# Design review: a minibinder for a UDP-glucose/GDP-mannose dehydrogenase domain

The target was a bacterial UDP-glucose/GDP-mannose dehydrogenase N-terminal domain-containing protein.

Target sequence: MKNITIVGTGYVGLVTGVGLAEFGNKVICVDIDKDKISQLKSGLIPIYEPGLEEIIKRNVKSERLYFSDDISLSIQKSQVIIIAVGTPQTSNGDANMEYVYSVVRAIKQNLNDYKIICTKSTVPIGTGAKIIKTFSNDFEEGSDFDYVSNPEFLREGSAVKDFYGRIE

Starting binder, the first template: MLKIEVENKDGIYNITVSREDDDGEEEIILFELSNSEKEKNKRDLVEVIAALIVAEFPDEDKEEIVEKLLELLEEA

The predicted pose of the binder on its target:
Amino acid sequence: MKNITIVGTGYVGLVTGVGLAEFGNKVICVDIDKDKISQLKSGLIPIYEPGLEEIIKRNVKSERLYFSDDISLSIQKSQVIIIAVGTPQTSNGDANMEYVYSVVRAIKQNLNDYKIICTKSTVPIGTGAKIIKTFSNDFEEGSDFDYVSNPEFLREGSAVKDFYGRIE
Amino acid sequence: MLKIEVENKDGIYNITVSREDDDGEEEIILFELSNSEKEKNKRDLVEVIAALIVAEFPDEDKEEIVEKLLELLEEA
């Protein structure tokens, strides 16, 4: 069992969080949108996915799944932080990385014990190296944190080639 | 029919997890991590990776995946 914070309550964050909770982890799904969190706490699920509402209710009742708008406290309580915020395209076709880097800064400010940091957001090649560098100014990889990249589920081999190299 | 492949490129580990769906299309999960950890942290990393795998493939055995990943990472 791990204490896990998932940052971002879009489709990816909710489905990932529910899946992790169903398999015995304690999961806090976090979003800065207080209204969205209030709706989730009241049982209003903003996405339609067959079976999802039942799994959420089961895991909330069994105290494995929580919703919060307090990112700092959630990070402090957790050993695993999953970054699942959006990376919307800019007008130039580039990924807007500001949400990801905002979360990275929040993690760094709340790195109170060893944590595993995972990106599930779709990110450019080299993002992992930048994230590791951001922490390494004040913290030691392998002792204070570790980083893993795990983008959303893929179906084709070309995506495999594009994925590798995100840390380098 | 879950296939797990681990490749070590200069201390960067690339983990490819795949299986075929009912239509014969390959479903793929990817992980990329650096190998700079202590042994105790390696098990924690592998358990997180295994948890993410079974969240996508709920009919797979998490403990079998943990032990397989530990073996493959040692060999790579």

Structures and outcomes alike were computed, and none was measured in an assay.

## The strand pairing and the helix face

The first variant was T16M+E32L+L33N+S34A. Binder Thr16 and Ser34 had hydrogen-bonded to target Tyr164 and Glu141, Leu33 had touched target Val148, and Glu32 had paired backbones with target Ser149 while contacting Phe163 and Gly165 to Ile167. The prediction was much weaker binding. The binder shifted, both side-chain hydrogen bonds disappeared, and Asn33 took over the pairing, suggesting a slipped strand register.

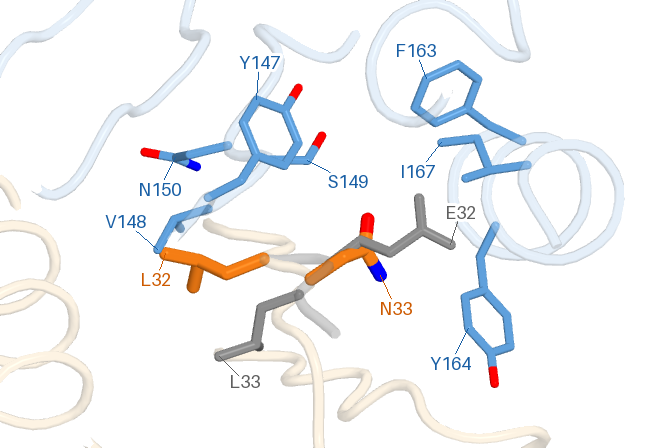
E32L and L33N near target Val148, Ser149 and Asn150, with old side chains gray, new ones orange and target residues blue. Each close-up shows one of several predicted models, with close polar atoms joined by dashes; some don't hold up in repeat predictions, and the text doesn't count them.

F31Y altered a binder ring lying against target Val148 and Asn150. The modelled interaction lost a great deal of strength against the template. Tyr31 kept only Asn150, and the binder moved. The site probably could not accommodate the added hydroxyl.

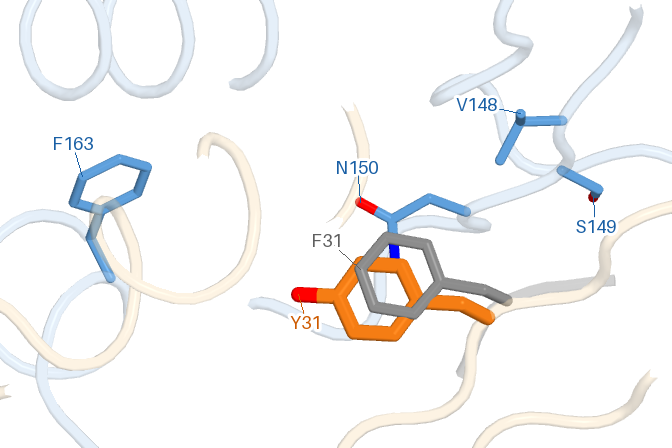
F31Y beside target Val148 and Asn150.

L52K replaced a leucine of the binder's helix that rested on target Leu20. It lowered predicted affinity sharply. Lys52 reached target Cys118 and hydrogen-bonded to Asn150, but lay near Lys120. Burying a positive charge beside another likely cost more than the new bond returned.

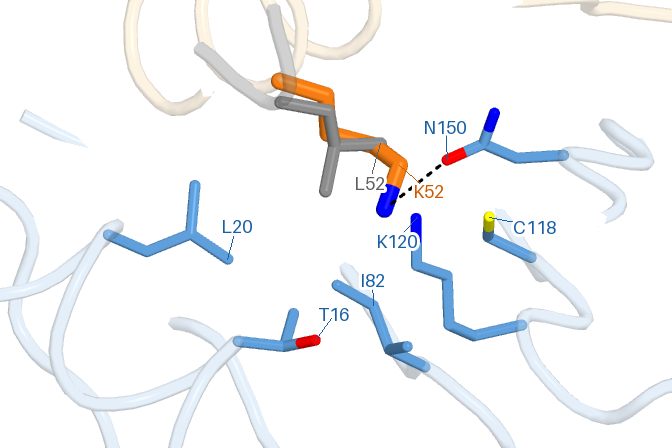
L52K among target Leu20, Cys118, Lys120 and Asn150.

## The loop and its flanking strand and helix

Binder loop residue Ser36 only grazed target Glu141, Gly142 and Asp146. With S36N, computed affinity was preserved. Asn36 hydrogen-bonded to target Asp146, perhaps gaining little over the bonds both could make with water.

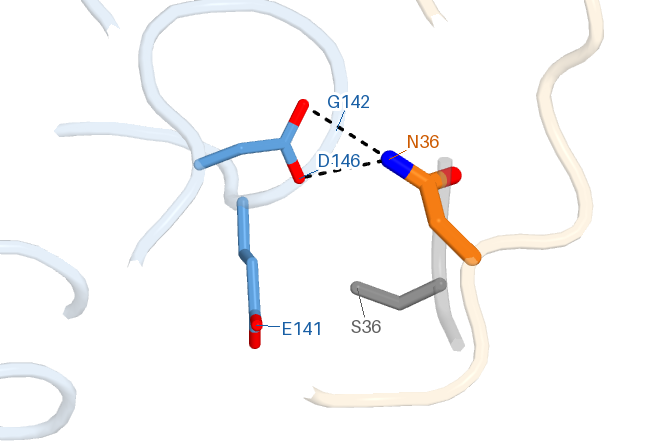
S36N near target Glu141, Gly142 and Asp146.

Next came I12A+L30I+N41H+L52F. On the target, Ile12 had touched Ile167 and Glu168; Leu30, Asn150, Val160 and Phe163; Asn41, Tyr114 and Gly142; and Leu52, Leu20. Predicted affinity was maintained. Ala12 lost contact and Ile30 kept only the backbone bond to target Asn150, while His41 added target Ser143 and Phe52 met target Ile82, Cys118 and Lys120. Gains and losses may have cancelled.

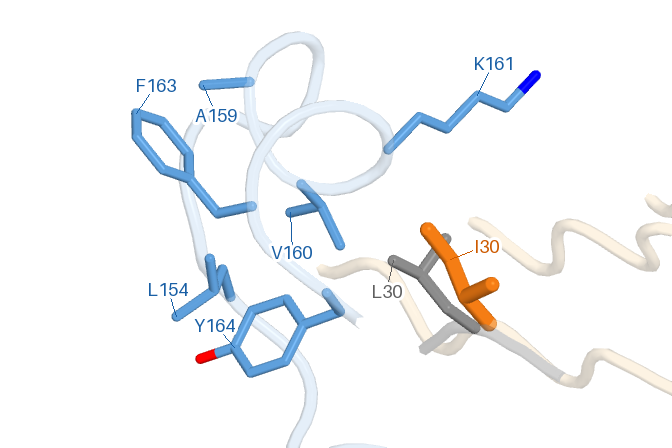
L30I near target Val160, Phe163 and Tyr164.

E26Q+F31L+E32I+S36G changed Phe31 and Glu32, central to the binder's pairing strand, along with Glu26 and Ser36, which brushed target Arg155 and the Glu141 region. The computed verdict was a loss. Leu31 still touched target Val148 and Asn150, but Ile32 retained only the Ser149 pairing, and Gln26 and Gly36 made no lasting contact. No single replacement could be blamed.

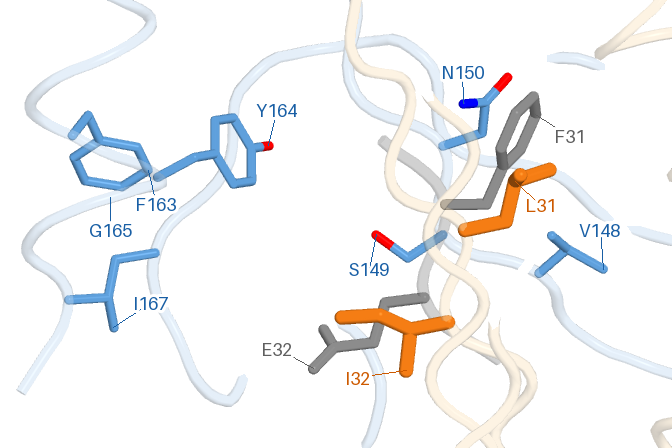
E32I and F31L near target Val148, Ser149, Asn150 and Phe163.

D44H removed the binder aspartate that formed a salt bridge with target Lys2. Binding was predicted to stay about the same. His44 hydrogen-bonded to that lysine, so a neutral polar partner apparently sufficed. Binder Ile12, Asn14 and Thr16 also lost contacts, suggesting that those mattered little.

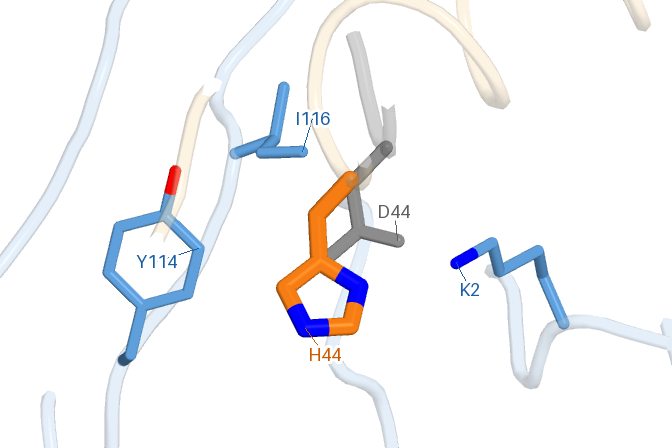
D44H beside target Lys2, Tyr114 and Ile116.

In I15V+L30M+S36N+L52W, the outgoing Ile15 had skimmed target Tyr164, Leu30 had bonded to target Asn150, Ser36 had grazed target Asp146, and Leu52 had rested on target Leu20. The predicted interaction was far weaker than the template's. Val15 lost contact, Met30 lost the backbone bond, Asn36 bonded to Asp146, and Trp52 spread across target Leu20, Ile82, Cys118 and Asn150. The bulky tryptophan may have displaced the strand, though it was never tried alone.

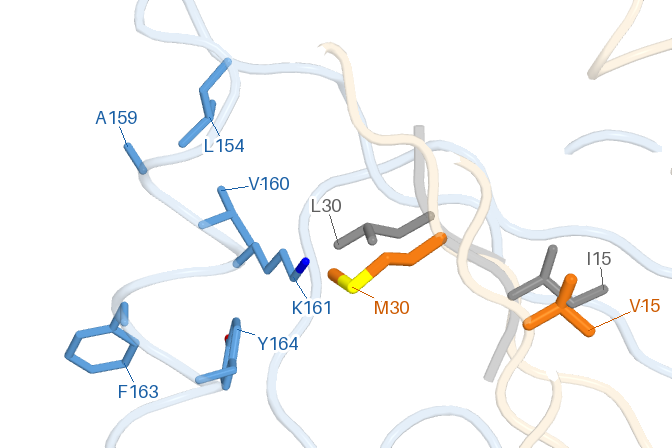
L30M and I15V near target Val160, Phe163 and Tyr164.

F31V+S36A+L52F+E56D involved binder Phe31 on target Val148 and Asn150, the lightly engaged Ser36, Leu52 on target Leu20, and Glu56 near the like-charged target Glu152. The set reduced modelled affinity. The binder shifted, Val31 lost Val148, Ala36 lost contact, and Asp56 remained near Glu152. Phe52 again reached toward target Ile82 and Cys118. Since it had been tolerated in another combination, shrinking Phe31 was the likelier cause.

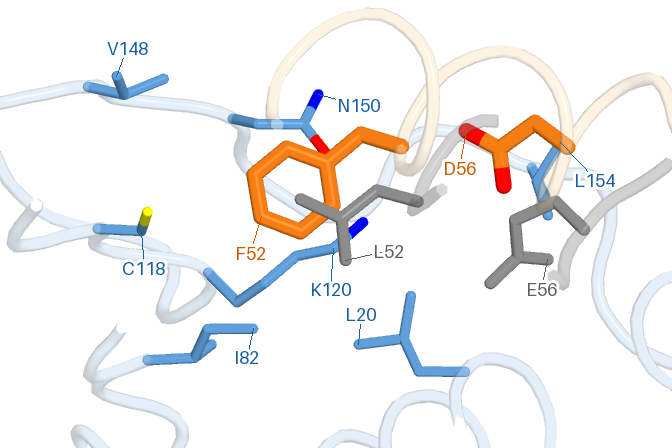
L52F and E56D near target Leu20, Ile82, Cys118 and Lys120.

E39R reversed the charge of a binder loop residue with no persistent target contact. Here predicted affinity climbed, and the variant became the template. Arg39 formed a salt bridge with target Asp146, binder Lys40 paired backbones with target Gly142, and binder Leu45 reached target Val148. A positive charge facing this acidic patch probably drew the loop in. Contacts from binder Ile12, Asn14 and Thr16 were lost despite the gain.

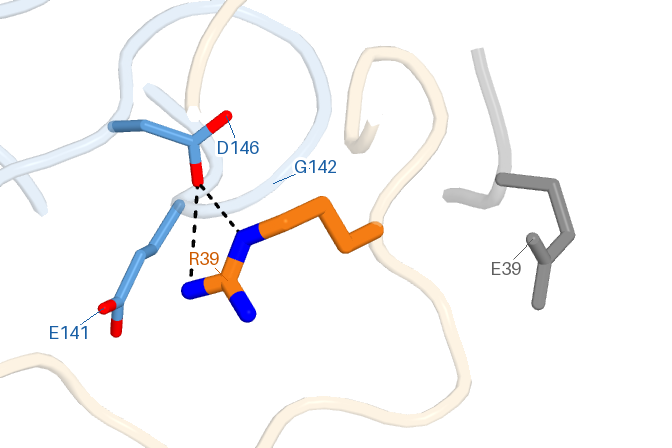
E39R near target Glu141, Gly142 and Asp146, with the old binder laid onto the new pose.

## The outer end of the pairing strand

D21A+E25Q+L30V+P58S followed. In the new template, Asp21 had no stable contact, Glu25 brushed target Ser158, Leu30 met target Asn150 and Phe153, and Pro58 lay on target Phe23. Expected affinity held level, so the template was kept. Ala21 stayed free, Gln25 touched target Glu156, and Ser58 still met Phe23. Val30 changed side-chain neighbours but retained the Asn150 backbone bond, which may have mattered more.

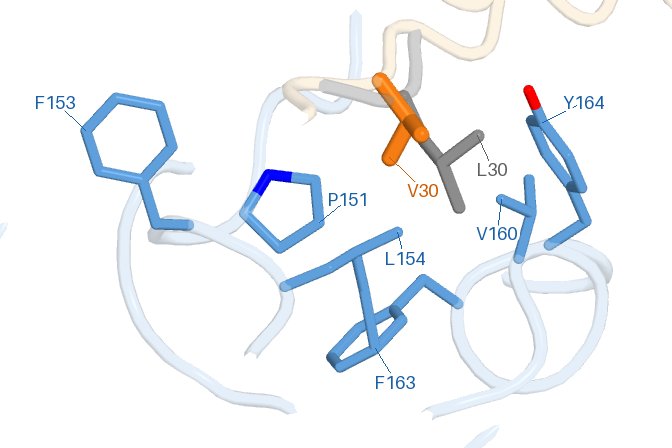
L30V near target Pro151, Phe153, Phe163 and Tyr164.

E26I replaced a binder residue making a backbone hydrogen bond to target Arg155. The prediction was no appreciable change. Ile26 had no steady partner, so this peripheral bond seemed dispensable.

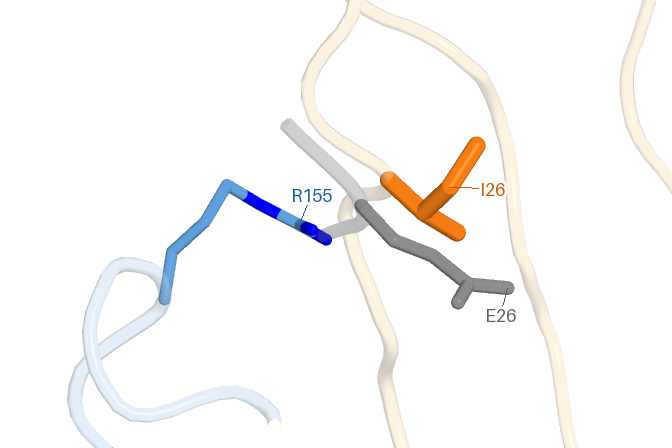
E26I near target Arg155.

L30N put a polar side chain where the binder's leucine touched target Phe153. Binding was again predicted to be essentially unchanged. Asn30 gave up that packing but kept the backbone bond to target Asn150, further suggesting that the main chain did the work here.

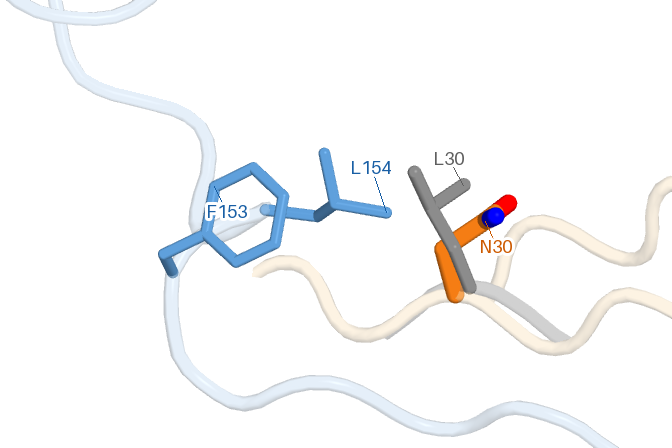
L30N near target Phe153 and Leu154.

## The helix and the strand beside it

V48T introduced a hydroxyl where the binder's helix lay against target Val80 and Ile116. The modelled interaction kept the template's strength. Thr48 touched the same two residues, probably because threonine closely matches valine's branched shape.

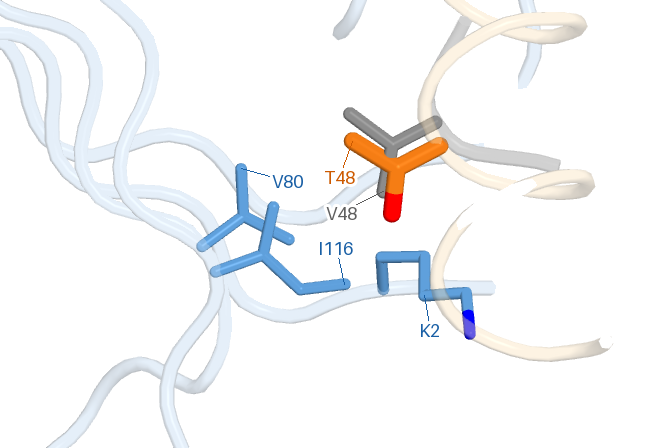
V48T beside target Lys2, Val80 and Ile116.

E25G+E27K+S36N+V48T combined that replacement with changes at binder Glu25, which brushed target Ser158, and at Glu27 and Ser36, both then without steady contacts. The combination raised predicted affinity and became the template. Asn36 bonded to the backbone of target Glu141, and binder Arg39 gained a second salt bridge, to the same glutamate. Thr48 packed as before, while Gly25 and Lys27 held no target residue. The loop may have settled better, or reduced negative charge may have helped, but the cause was not isolated.

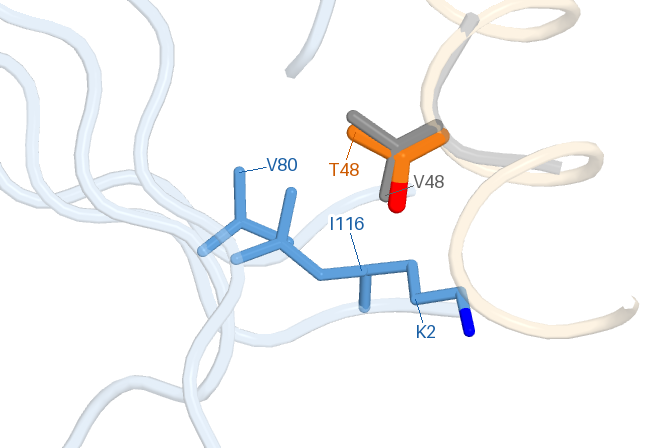
V48T within this combination, beside target Lys2, Val80 and Ile116.

F31D+E32H+N41I+D44Q replaced binder residues contacting, in order, target Val148 and Asn150, Ser149, Tyr114, and Lys2. Computed affinity slipped a long way. The binder moved: Asp31 went to target Ile132 and Tyr147, His32 to target Glu141, and Gln44 to Tyr114, while Ile41 lost contact. The Ser149 pairing and Lys2 salt bridge vanished. A charge in Phe31's largely nonpolar seat was a plausible contributor.

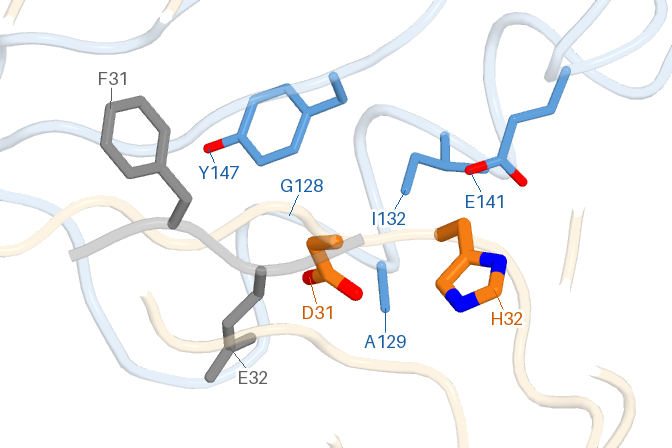
F31D and E32H near target Ile132, Glu141 and Tyr147, with the old binder laid onto the new pose.

E32I was then tried alone, on a template where Glu32's only steady contact was its backbone pairing with target Ser149. Predicted affinity was maintained. Ile32 kept the pairing and added target Phe163. The glutamate side chain seemed unnecessary here, although it had made more contacts in the starting design.

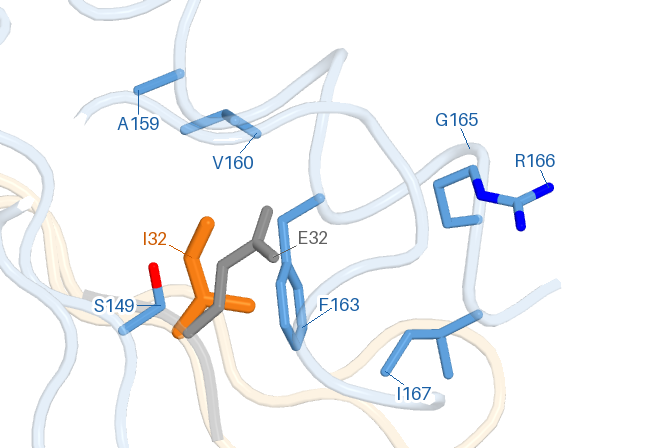
E32I near target Ser149, Phe163 and Ile167.

In L30A+D44P+L45M+T48F, the old residues had bonded to target Asn150 (Leu30) and Lys2 (Asp44), or packed around target Ile116 (Leu45 and Thr48). The predicted result was a loss. Ala30 and Met45 kept their contacts and Phe48 added target Ile82, Cys118 and Val148, but Pro44 lost the salt bridge. The binder's loop also released target Gly142 and Ser143, and Arg39 lost Glu141. Proline or the larger ring may have repositioned the helix and loop.

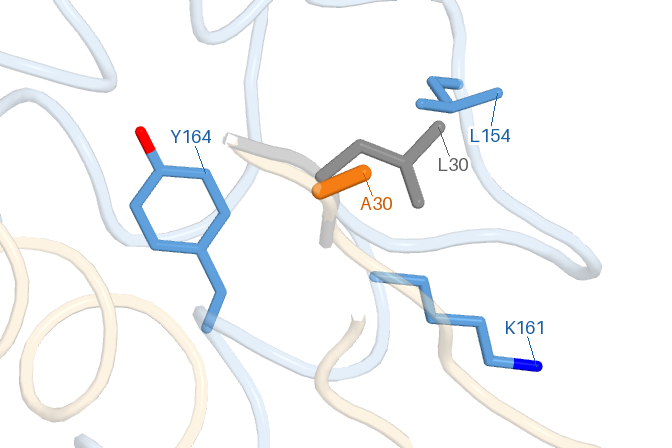
L30A near target Leu154, Lys161 and Tyr164.

## What this target wants

The best design carried E25G+E27K+S36N+E39R+V48T. It was predicted to bind far better than the start, with a confidently modelled interface.

Final sequence: MLKIEVENKDGIYNITVSREDDDGGEKIILFELSNNEKRKNKRDLVETIAALIVAEFPDEDKEEIVEKLLELLEEA

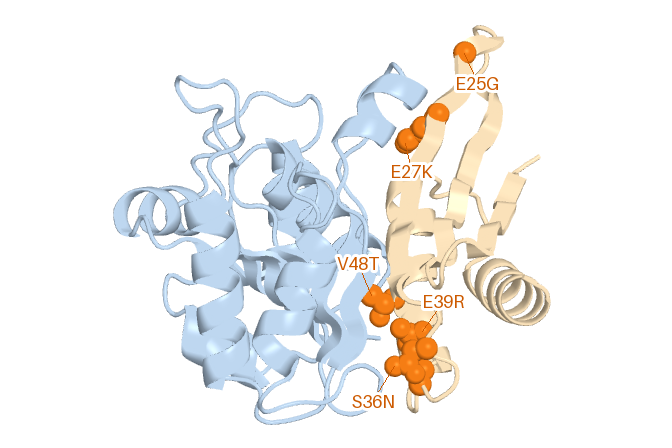
The final complex, with the target pale blue, the binder pale orange and side chains differing from the start as orange spheres.

The predictions favored a binder strand held in register by backbone bonds from positions 30 and 32 to target Asn150 and Ser149. Those two side chains had some freedom, whereas Phe31 was best left against target Val148 and Asn150. Every variant changing it fared worse, even with tyrosine alone.

In the binder's loop, they favored arginine at 39, facing target Glu141 and Asp146, the only single replacement that improved predicted binding. Polar Ser34 and Asn36 and the backbone of Lys40 completed that patch.

Along the binder's helix, they favored moderately sized, largely nonpolar side chains: Leu45 and valine or threonine at 48 around target Ile116, Leu52 on target Leu20, and Val54 near target Phe23. Aspartate or histidine at 44 suited target Lys2.

The clearest thing to avoid, besides changing Phe31, was lysine at binder position 52. Trp52, Phe48 and Pro44 were suspect but appeared only in combinations. Extra contacts were a poor guide when they came with a disturbed strand pairing or a loosened loop.